Designing a minibinder against cerato-platanin

How does a small helical protein grip a surface made mostly of loops? This site on cerato-platanin, from Serpula lacrymans var. lacrymans, mixes proline, leucine and aromatic side chains with aspartates, a histidine and exposed backbone. A binder has to cover the greasy parts without stranding polar groups that would otherwise bond to water.

The target sequence: MKYLSFLATLIIFTTPALSQYNAYFNPLNTAPYDDPVFPTSTVRCSQYLANKGYRTFADIPTFPNIGGFVNMTDATCGTCWKMTRVGGNETLVVAMIDGIGEGSPNTVTFDLSHSTMVSLGSYAIDLAVNAKQVKPSFCGL

The starting binder, 68 residues long: MRSLAETKAIFERLYERTGEPVFRFAVVLHKKYKSEKELRRAIREYLSTPESPEEVEEFLEALLAASQ

The two are predicted to dock like this:
Amino acid sequence: MKYLSFLATLIIFTTPALSQYNAYFNPLNTAPYDDPVFPTSTVRCSQYLANKGYRTFADIPTFPNIGGFVNMTDATCGTCWKMTRVGGNETLVVAMIDGIGEGSPNTVTFDLSHSTMVSLGSYAIDLAVNAKQVKPSFCGL
Amino acid sequence: MRSLAETKAIFERLYERTGEPVFRFAVVLHKKYKSEKELRRAIREYLSTPESPEEVEEFLEALLAASQ
């Protein structure tokens, strides 16, 4: 009787050809994205959030993993972003629900909740992330 | 756009709710600096290096001691 052994599936980690971005917890411009009861009517994407029935930040499925763009053109409300700290291994999805300033799309920069920054591995106010936009359904949107 | 006073009040509530030192630090910076330009510079200087909540508290205590 011959012993048949099938090899375990080799999982090859490939780094996607992702852009690196700066991410901040910014005490000047960050809305209180960590506050579960803060009203969504005060952020740039308030109409999008109201249409979804999200009245407070805790209603957003990825809360507390939410944020906004420091600079943006064209509203990008309800976009979902898969993020990992450069040099880290914790990957999470973050819903973008705010746009703080106006700017060139070439200056994509994230302004995240403190909880998101800690989950990515940083207590500092900034870090570099590898990120790409993914389907909104990955954020439960 | 939220004013600096509204932003400070938000961080006061976040500190009361969570106890996270970064929110208390943000409140102290907002009390100390009057302009957005000065505040932005101070935030960058004091909050870009900590790797733990304990380091945030150390920087805060140093700032408070210097502000006497």

All structures here are computed, and each effect on binding comes from a calculation rather than an experiment.

At the start, the binder's first three helices gather around the target's Phe25, Pro27 and Leu28. Helix 1 continues past the target's Pro32 to Asp35, helix 2 reaches its His114, and the binder's stretch from Leu47 to Pro53 follows target residues Tyr123 to Ile125. A script chooses the edits and applies them to the best design so far, the incumbent.

1. This design changes arginine 2 to histidine, glutamate 20 to lysine and glutamate 36 to glutamine. Its predicted binding is weaker than the incumbent's, and it has no reliable pose. The original residues only graze the target: Arg2 near its Asn29 to Ala31, Glu20 near its His114, and Glu36 near its Leu28. All three edits alter charge at the rim, but such light contacts do not explain the loss or identify a culprit.

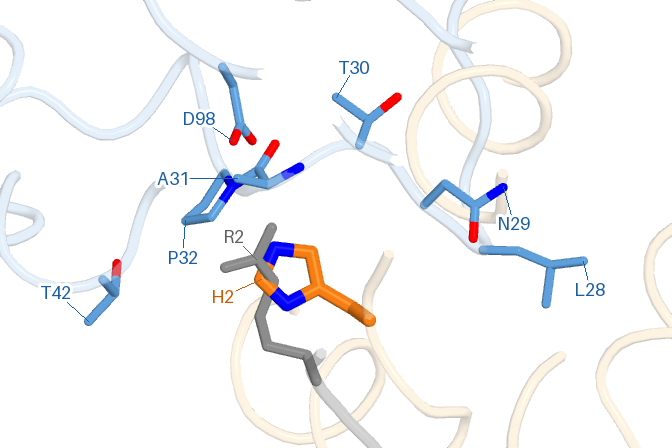
Arginine 2 to histidine, laid onto the earlier pose near target Asn29, Thr30 and Ala31, with the old side chain gray, the new one orange and target residues blue. Throughout, dashed lines are the polar contacts of just the one model drawn; the text follows the consensus of the predictions, so the two can differ.

2. With phenylalanine 11 to methionine, arginine 13 to histidine and arginine 40 to phenylalanine, predicted affinity is roughly maintained. The binder's Met11 keeps contact with target Pro27 but gives up Phe25, while its His13 hydrogen-bonds to target Asp35. Its Phe40 leaves target Leu28 for Asn26, Pro27, Glu102 and Ile125. Gains and losses may cancel, and the incumbent stays.

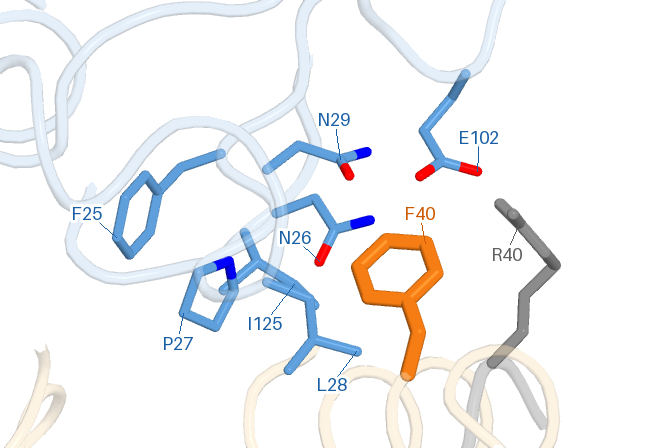
Arginine 40 to phenylalanine, with target Asn26, Pro27, Leu28, Glu102 and Ile125.

3. Next to the incumbent, the serine 48 to glycine variant is predicted to bind worse, with no dependable placement. The binder's Ser48 only brushes target Ala124 to Asp126, but it lies between Leu47 and Pro50, which bond backbone to backbone with target Ile125 and Ala124. Glycine's flexibility may loosen the segment that presents those bonds.

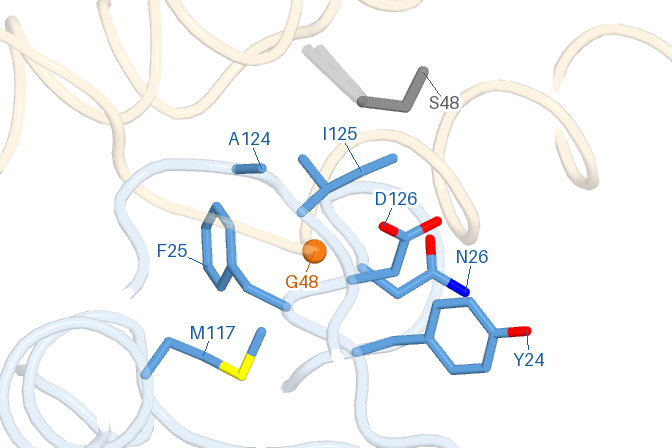
Serine 48 to glycine, overlaid on the earlier pose beside target Ala124, Ile125 and Asp126.

4. As a result of serine 52 to valine, predicted affinity decreases, and the docking becomes uncertain. The binder's Ser52 makes only glancing contact with target Tyr123, which explains little. A serine just ahead of a helix often caps it by hydrogen-bonding to the backbone, so valine may unsettle the start of helix 4.

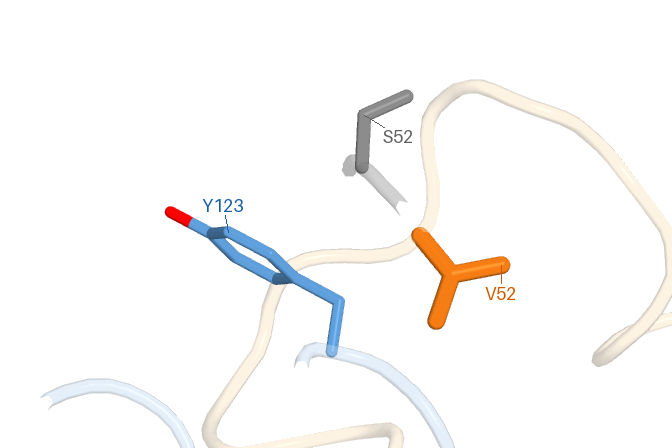
Serine 52 to valine, overlaid on the earlier pose near target Tyr123.

5. Here is the prediction for proline 53 to glutamate: binding is down. The binder's Pro53 rests against target Tyr123, and the variant finds no trustworthy pose. A compact nonpolar side chain suits an aromatic face, whereas a carboxylate there probably sheds water without gaining a partner.

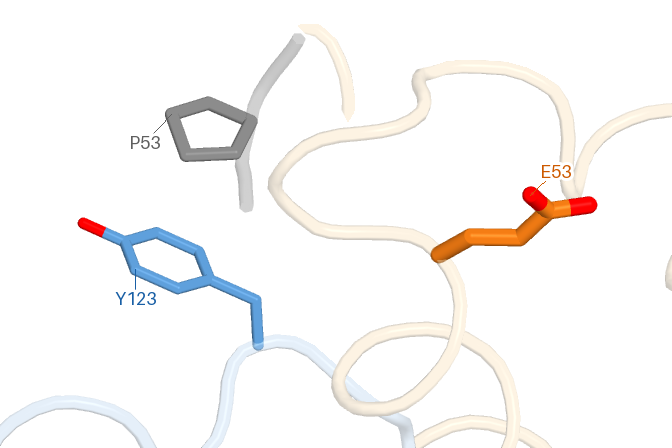
Proline 53 to glutamate, overlaid on the earlier pose against target Tyr123.

6. For arginine 40 to tyrosine, modelled binding is about on par with the incumbent's. The binder's Tyr40 keeps arginine's contact with target Leu28 and adds Asn26. Elsewhere, its Phe11 trades target Phe25 for Leu28 and Ala31, and its His30 loses a hydrogen bond to target Pro27. The ring seems to rearrange contacts without net benefit, and the edit is not kept.

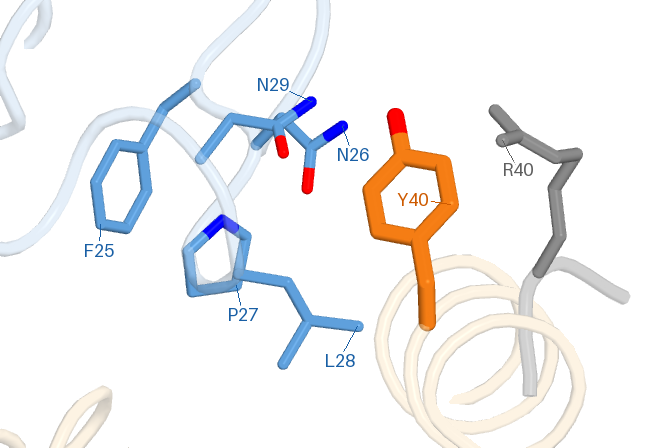
Arginine 40 to tyrosine, with target Asn26, Pro27 and Leu28.

7. With phenylalanine 11 to glutamine, predicted affinity increases greatly. The binder's Phe11 lay against target Phe25 and Pro27. Gln11 gives up the first but still touches Pro27 and now hydrogen-bonds to its backbone, as the binder's His30 stops doing so. A proline's only backbone partner for such a bond is its carbonyl, and the gain may come from serving it with a well-placed donor, which neither phenylalanine nor methionine offers. The binder's Leu14 and Phe23 also reach target Ala31. This becomes the incumbent.

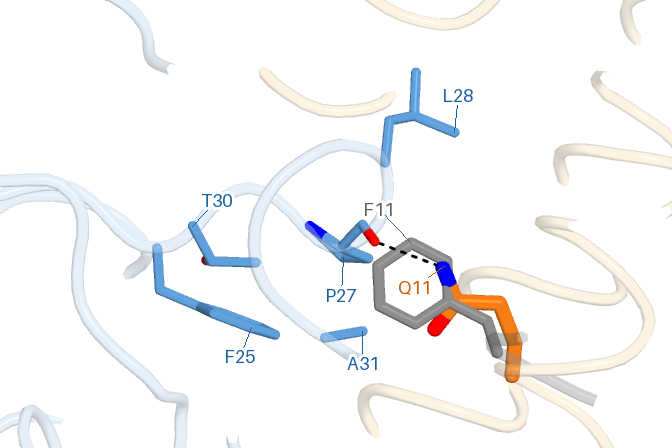
Phenylalanine 11 to glutamine, with target Phe25, Pro27 and Ala31.

8. Next to the incumbent, the variant with alanine 26 to leucine and proline 53 to alanine is predicted to bind better. The binder's Ala26 touched only target Pro27, whereas Leu26 also reaches Phe25, plausibly covering more nonpolar surface. Its Ala53 stays against target Tyr123, and its Pro50 now nestles against Tyr123 and Ala124. Neither edit can be credited alone, and both are carried forward.

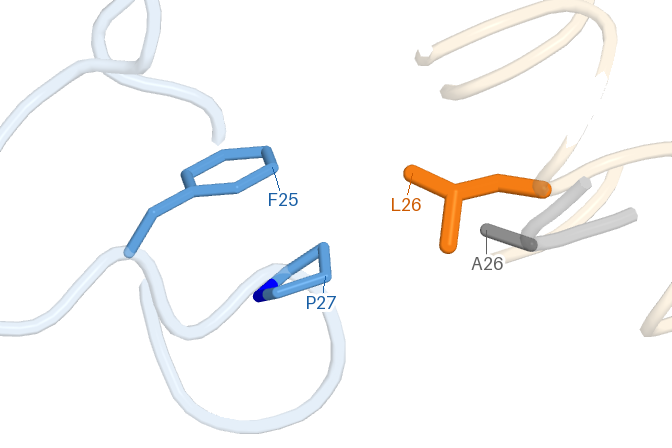
Alanine 26 to leucine, with target Phe25 and Pro27.

9. As a result of arginine 17 to lysine, valine 22 to lysine and glutamate 51 to tyrosine, predicted affinity falls sharply, leaving no credible pose. In the incumbent, Arg17 forms a salt bridge with target Asp35, Val22 leans on target His114, and Glu51 pairs with target Arg85. Disturbing both ion pairs while putting a charge into a nonpolar contact offers several possible causes, which this design cannot separate.

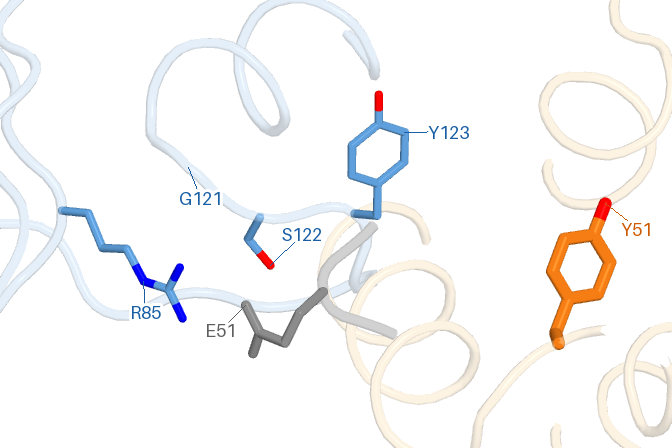
Glutamate 51 to tyrosine, overlaid on the earlier pose near target Arg85 and Tyr123.

10. Here is the prediction for leucine 60 to tyrosine: binding is up. Neither side chain, on the binder's helix 4, makes lasting contact with the target, so the contacts do not explain the gain. An effect on how the binder's helices sit together is possible. Tyr60 joins the incumbent.

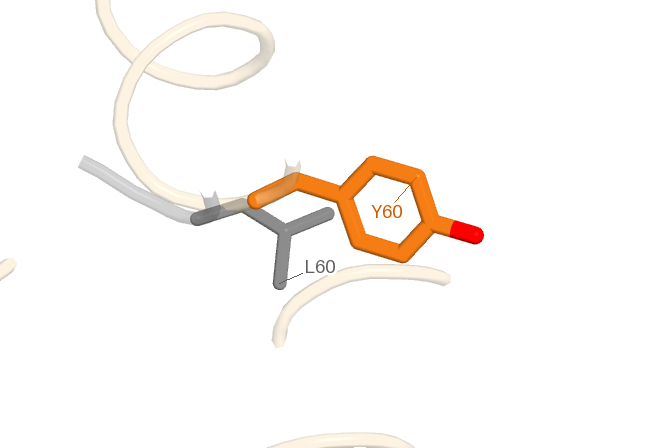
Leucine 60 to tyrosine, with no target residue near enough to draw.

11. For arginine 40 to lysine with phenylalanine 59 to alanine, computed binding is weaker than the incumbent's. By now the binder's Arg40 both lies against target Leu28 and hydrogen-bonds to Asn29, and Lys40 keeps only the Leu28 contact. Binder position 59 has no steady target contact either way, though removing a ring could leave a gap within the fold. Either edit may be responsible.

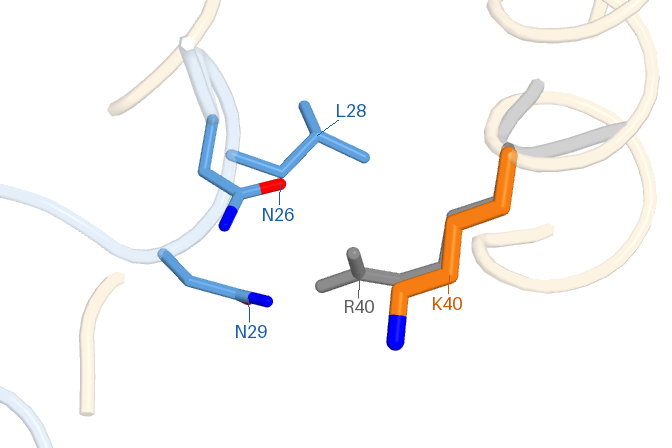
Arginine 40 to lysine, with target Asn26, Leu28 and Asn29.

12. With phenylalanine 23 to alanine and glutamate 51 to aspartate, predicted affinity decreases steeply, and no convincing pose emerges. The binder's Phe23 spans target Phe25, Asp34 and His114, which a methyl group could hardly do. Aspartate keeps the charge of its Glu51 but has less reach toward target Arg85. The lost ring is a natural suspect, although it is not tested alone.

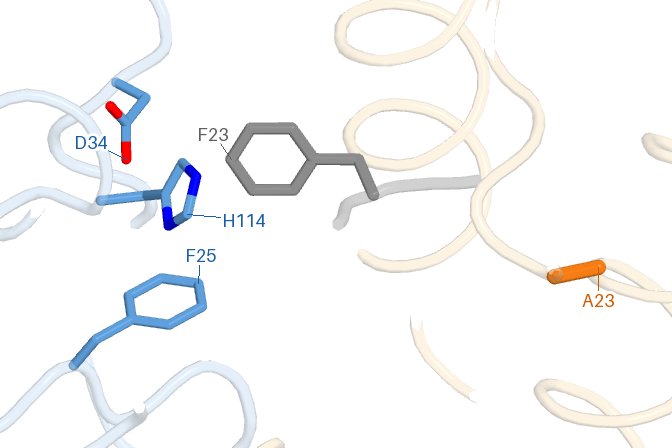
Phenylalanine 23 to alanine, overlaid on the earlier pose among target Phe25, Asp34 and His114.

13. Next to the incumbent, the variant with leucine 14 to methionine, arginine 17 to lysine and arginine 40 to lysine is predicted to bind worse. The binder's Met14 keeps target Asp34 and Asp35 but loses Pro32. Its Lys17 still touches target Asp35, without arginine's salt bridge or contact with Val37, and its Lys40 only skims target Leu28 and Asn29. Each edit looks conservative, yet each thins the interface. Lysine's single amino group seems a poor substitute here for arginine's broad guanidinium.

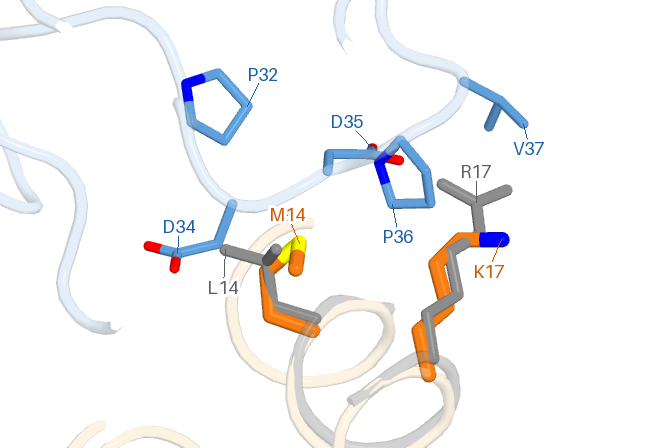
Leucine 14 to methionine and arginine 17 to lysine, with target Pro32, Asp34, Asp35 and Val37.

14. As a result of glutamine 11 to tyrosine, predicted affinity roughly holds. The binder's Tyr11 preserves the hydrogen bond to the backbone of target Pro27 and adds ring contacts with Phe25, Pro27 and Ala31, while its Leu14 slips off target Pro32. Tyrosine is essentially phenylalanine with a hydroxyl, so its matching glutamine supports the idea that the donor matters more than bulk. Gln11 stays.

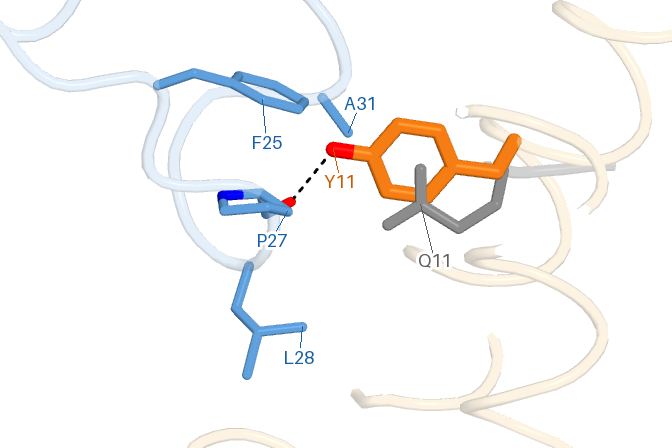
Glutamine 11 to tyrosine, with target Phe25, Pro27 and Ala31.

15. Here is the prediction for threonine 7 to asparagine, glutamate 20 to aspartate and glutamate 51 to glutamine: binding is up. The binder's Asn7 touches target Leu28, as threonine did. Its shorter Asp20 adds a hydrogen bond to target His114, and its Arg13 gains a salt bridge with target Asp35. Its Gln51 forfeits the salt bridge to target Arg85, so that pair appears dispensable. The new polar contacts may outweigh the loss, and all three edits enter the incumbent with the credit undivided.

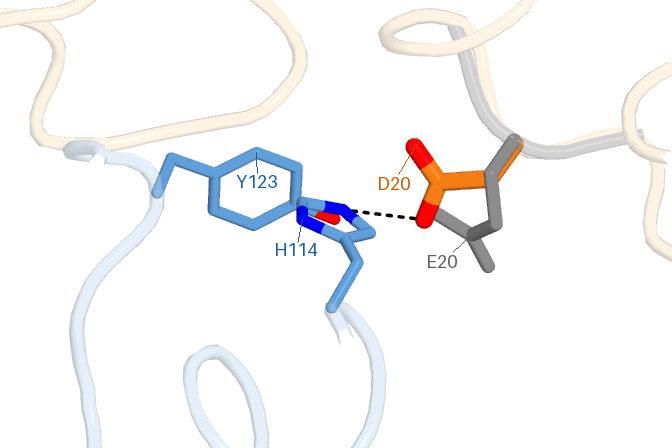
Glutamate 20 to aspartate, with target His114 and Tyr123.

16. For leucine 39 to phenylalanine, modelled binding is weaker than the incumbent's. Both side chains touch target Leu28, but with the ring present, the binder's Ile43 shifts from Leu28 to Pro27. The added bulk may disturb an already snug fit, despite new contacts from binder Leu4 to target Leu28 and from binder Asp20 to target Tyr123.

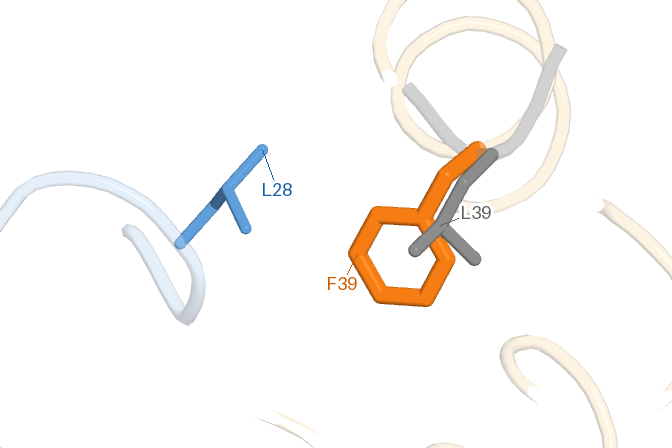
Leucine 39 to phenylalanine, beside target Leu28.

17. With arginine 41 to glutamate, predicted affinity is essentially maintained. Neither residue, on the binder's helix 3, keeps contact with the target, which is probably why reversing the charge matters so little. The incumbent stays.

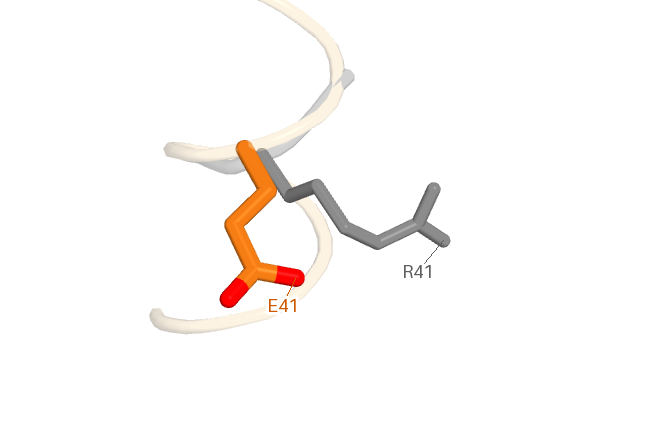
Arginine 41 to glutamate, with no target residue near enough to draw.

The best overall is design 15, with a confidently modelled interface and far stronger predicted binding than the start. It carries Asn7, Gln11, Asp20, Leu26, Gln51, Ala53 and Tyr60.

Its sequence: MRSLAENKAIQERLYERTGDPVFRFLVVLHKKYKSEKELRRAIREYLSTPQSAEEVEEFYEALLAASQ

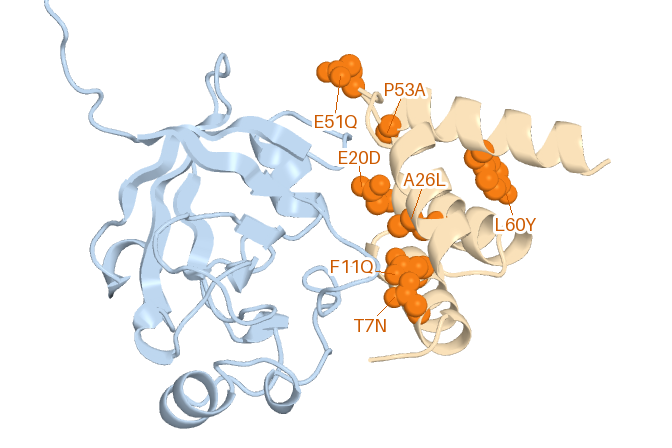
The final complex, with the target pale blue, the binder pale orange and side chains that differ from the start as orange spheres.

So what does this target want? The predictions favor nonpolar cover for its greasy residues: binder Leu26 over target Phe25 and Pro27, Leu39 and Ile43 around target Leu28, Ile10 and Leu14 on target Pro32, and Val22 and Phe23 against target His114.

They also favor well-placed polar partners. A hydrogen-bond donor at binder position 11, glutamine or tyrosine, fares best, although in the final model it is the binder's Arg2 that bonds to the backbone of target Pro27. The best design has arginines at 13 and 17 for target Asp35, aspartate at 20 for target His114, and arginine at 40 for target Asn29. Its Leu47 and Pro50 pair with the backbone of target Ile125 and Ala124, and a small nonpolar residue at 53 meets target Tyr123. Tyrosine at binder position 60 is favored for reasons the contacts leave open.

The predictions disfavor glycine at binder position 48, valine at 52, glutamate at 53 and phenylalanine at 39. Lysine at 17, 22 or 40 and alanine at 23 also look risky, though these appear only alongside other edits.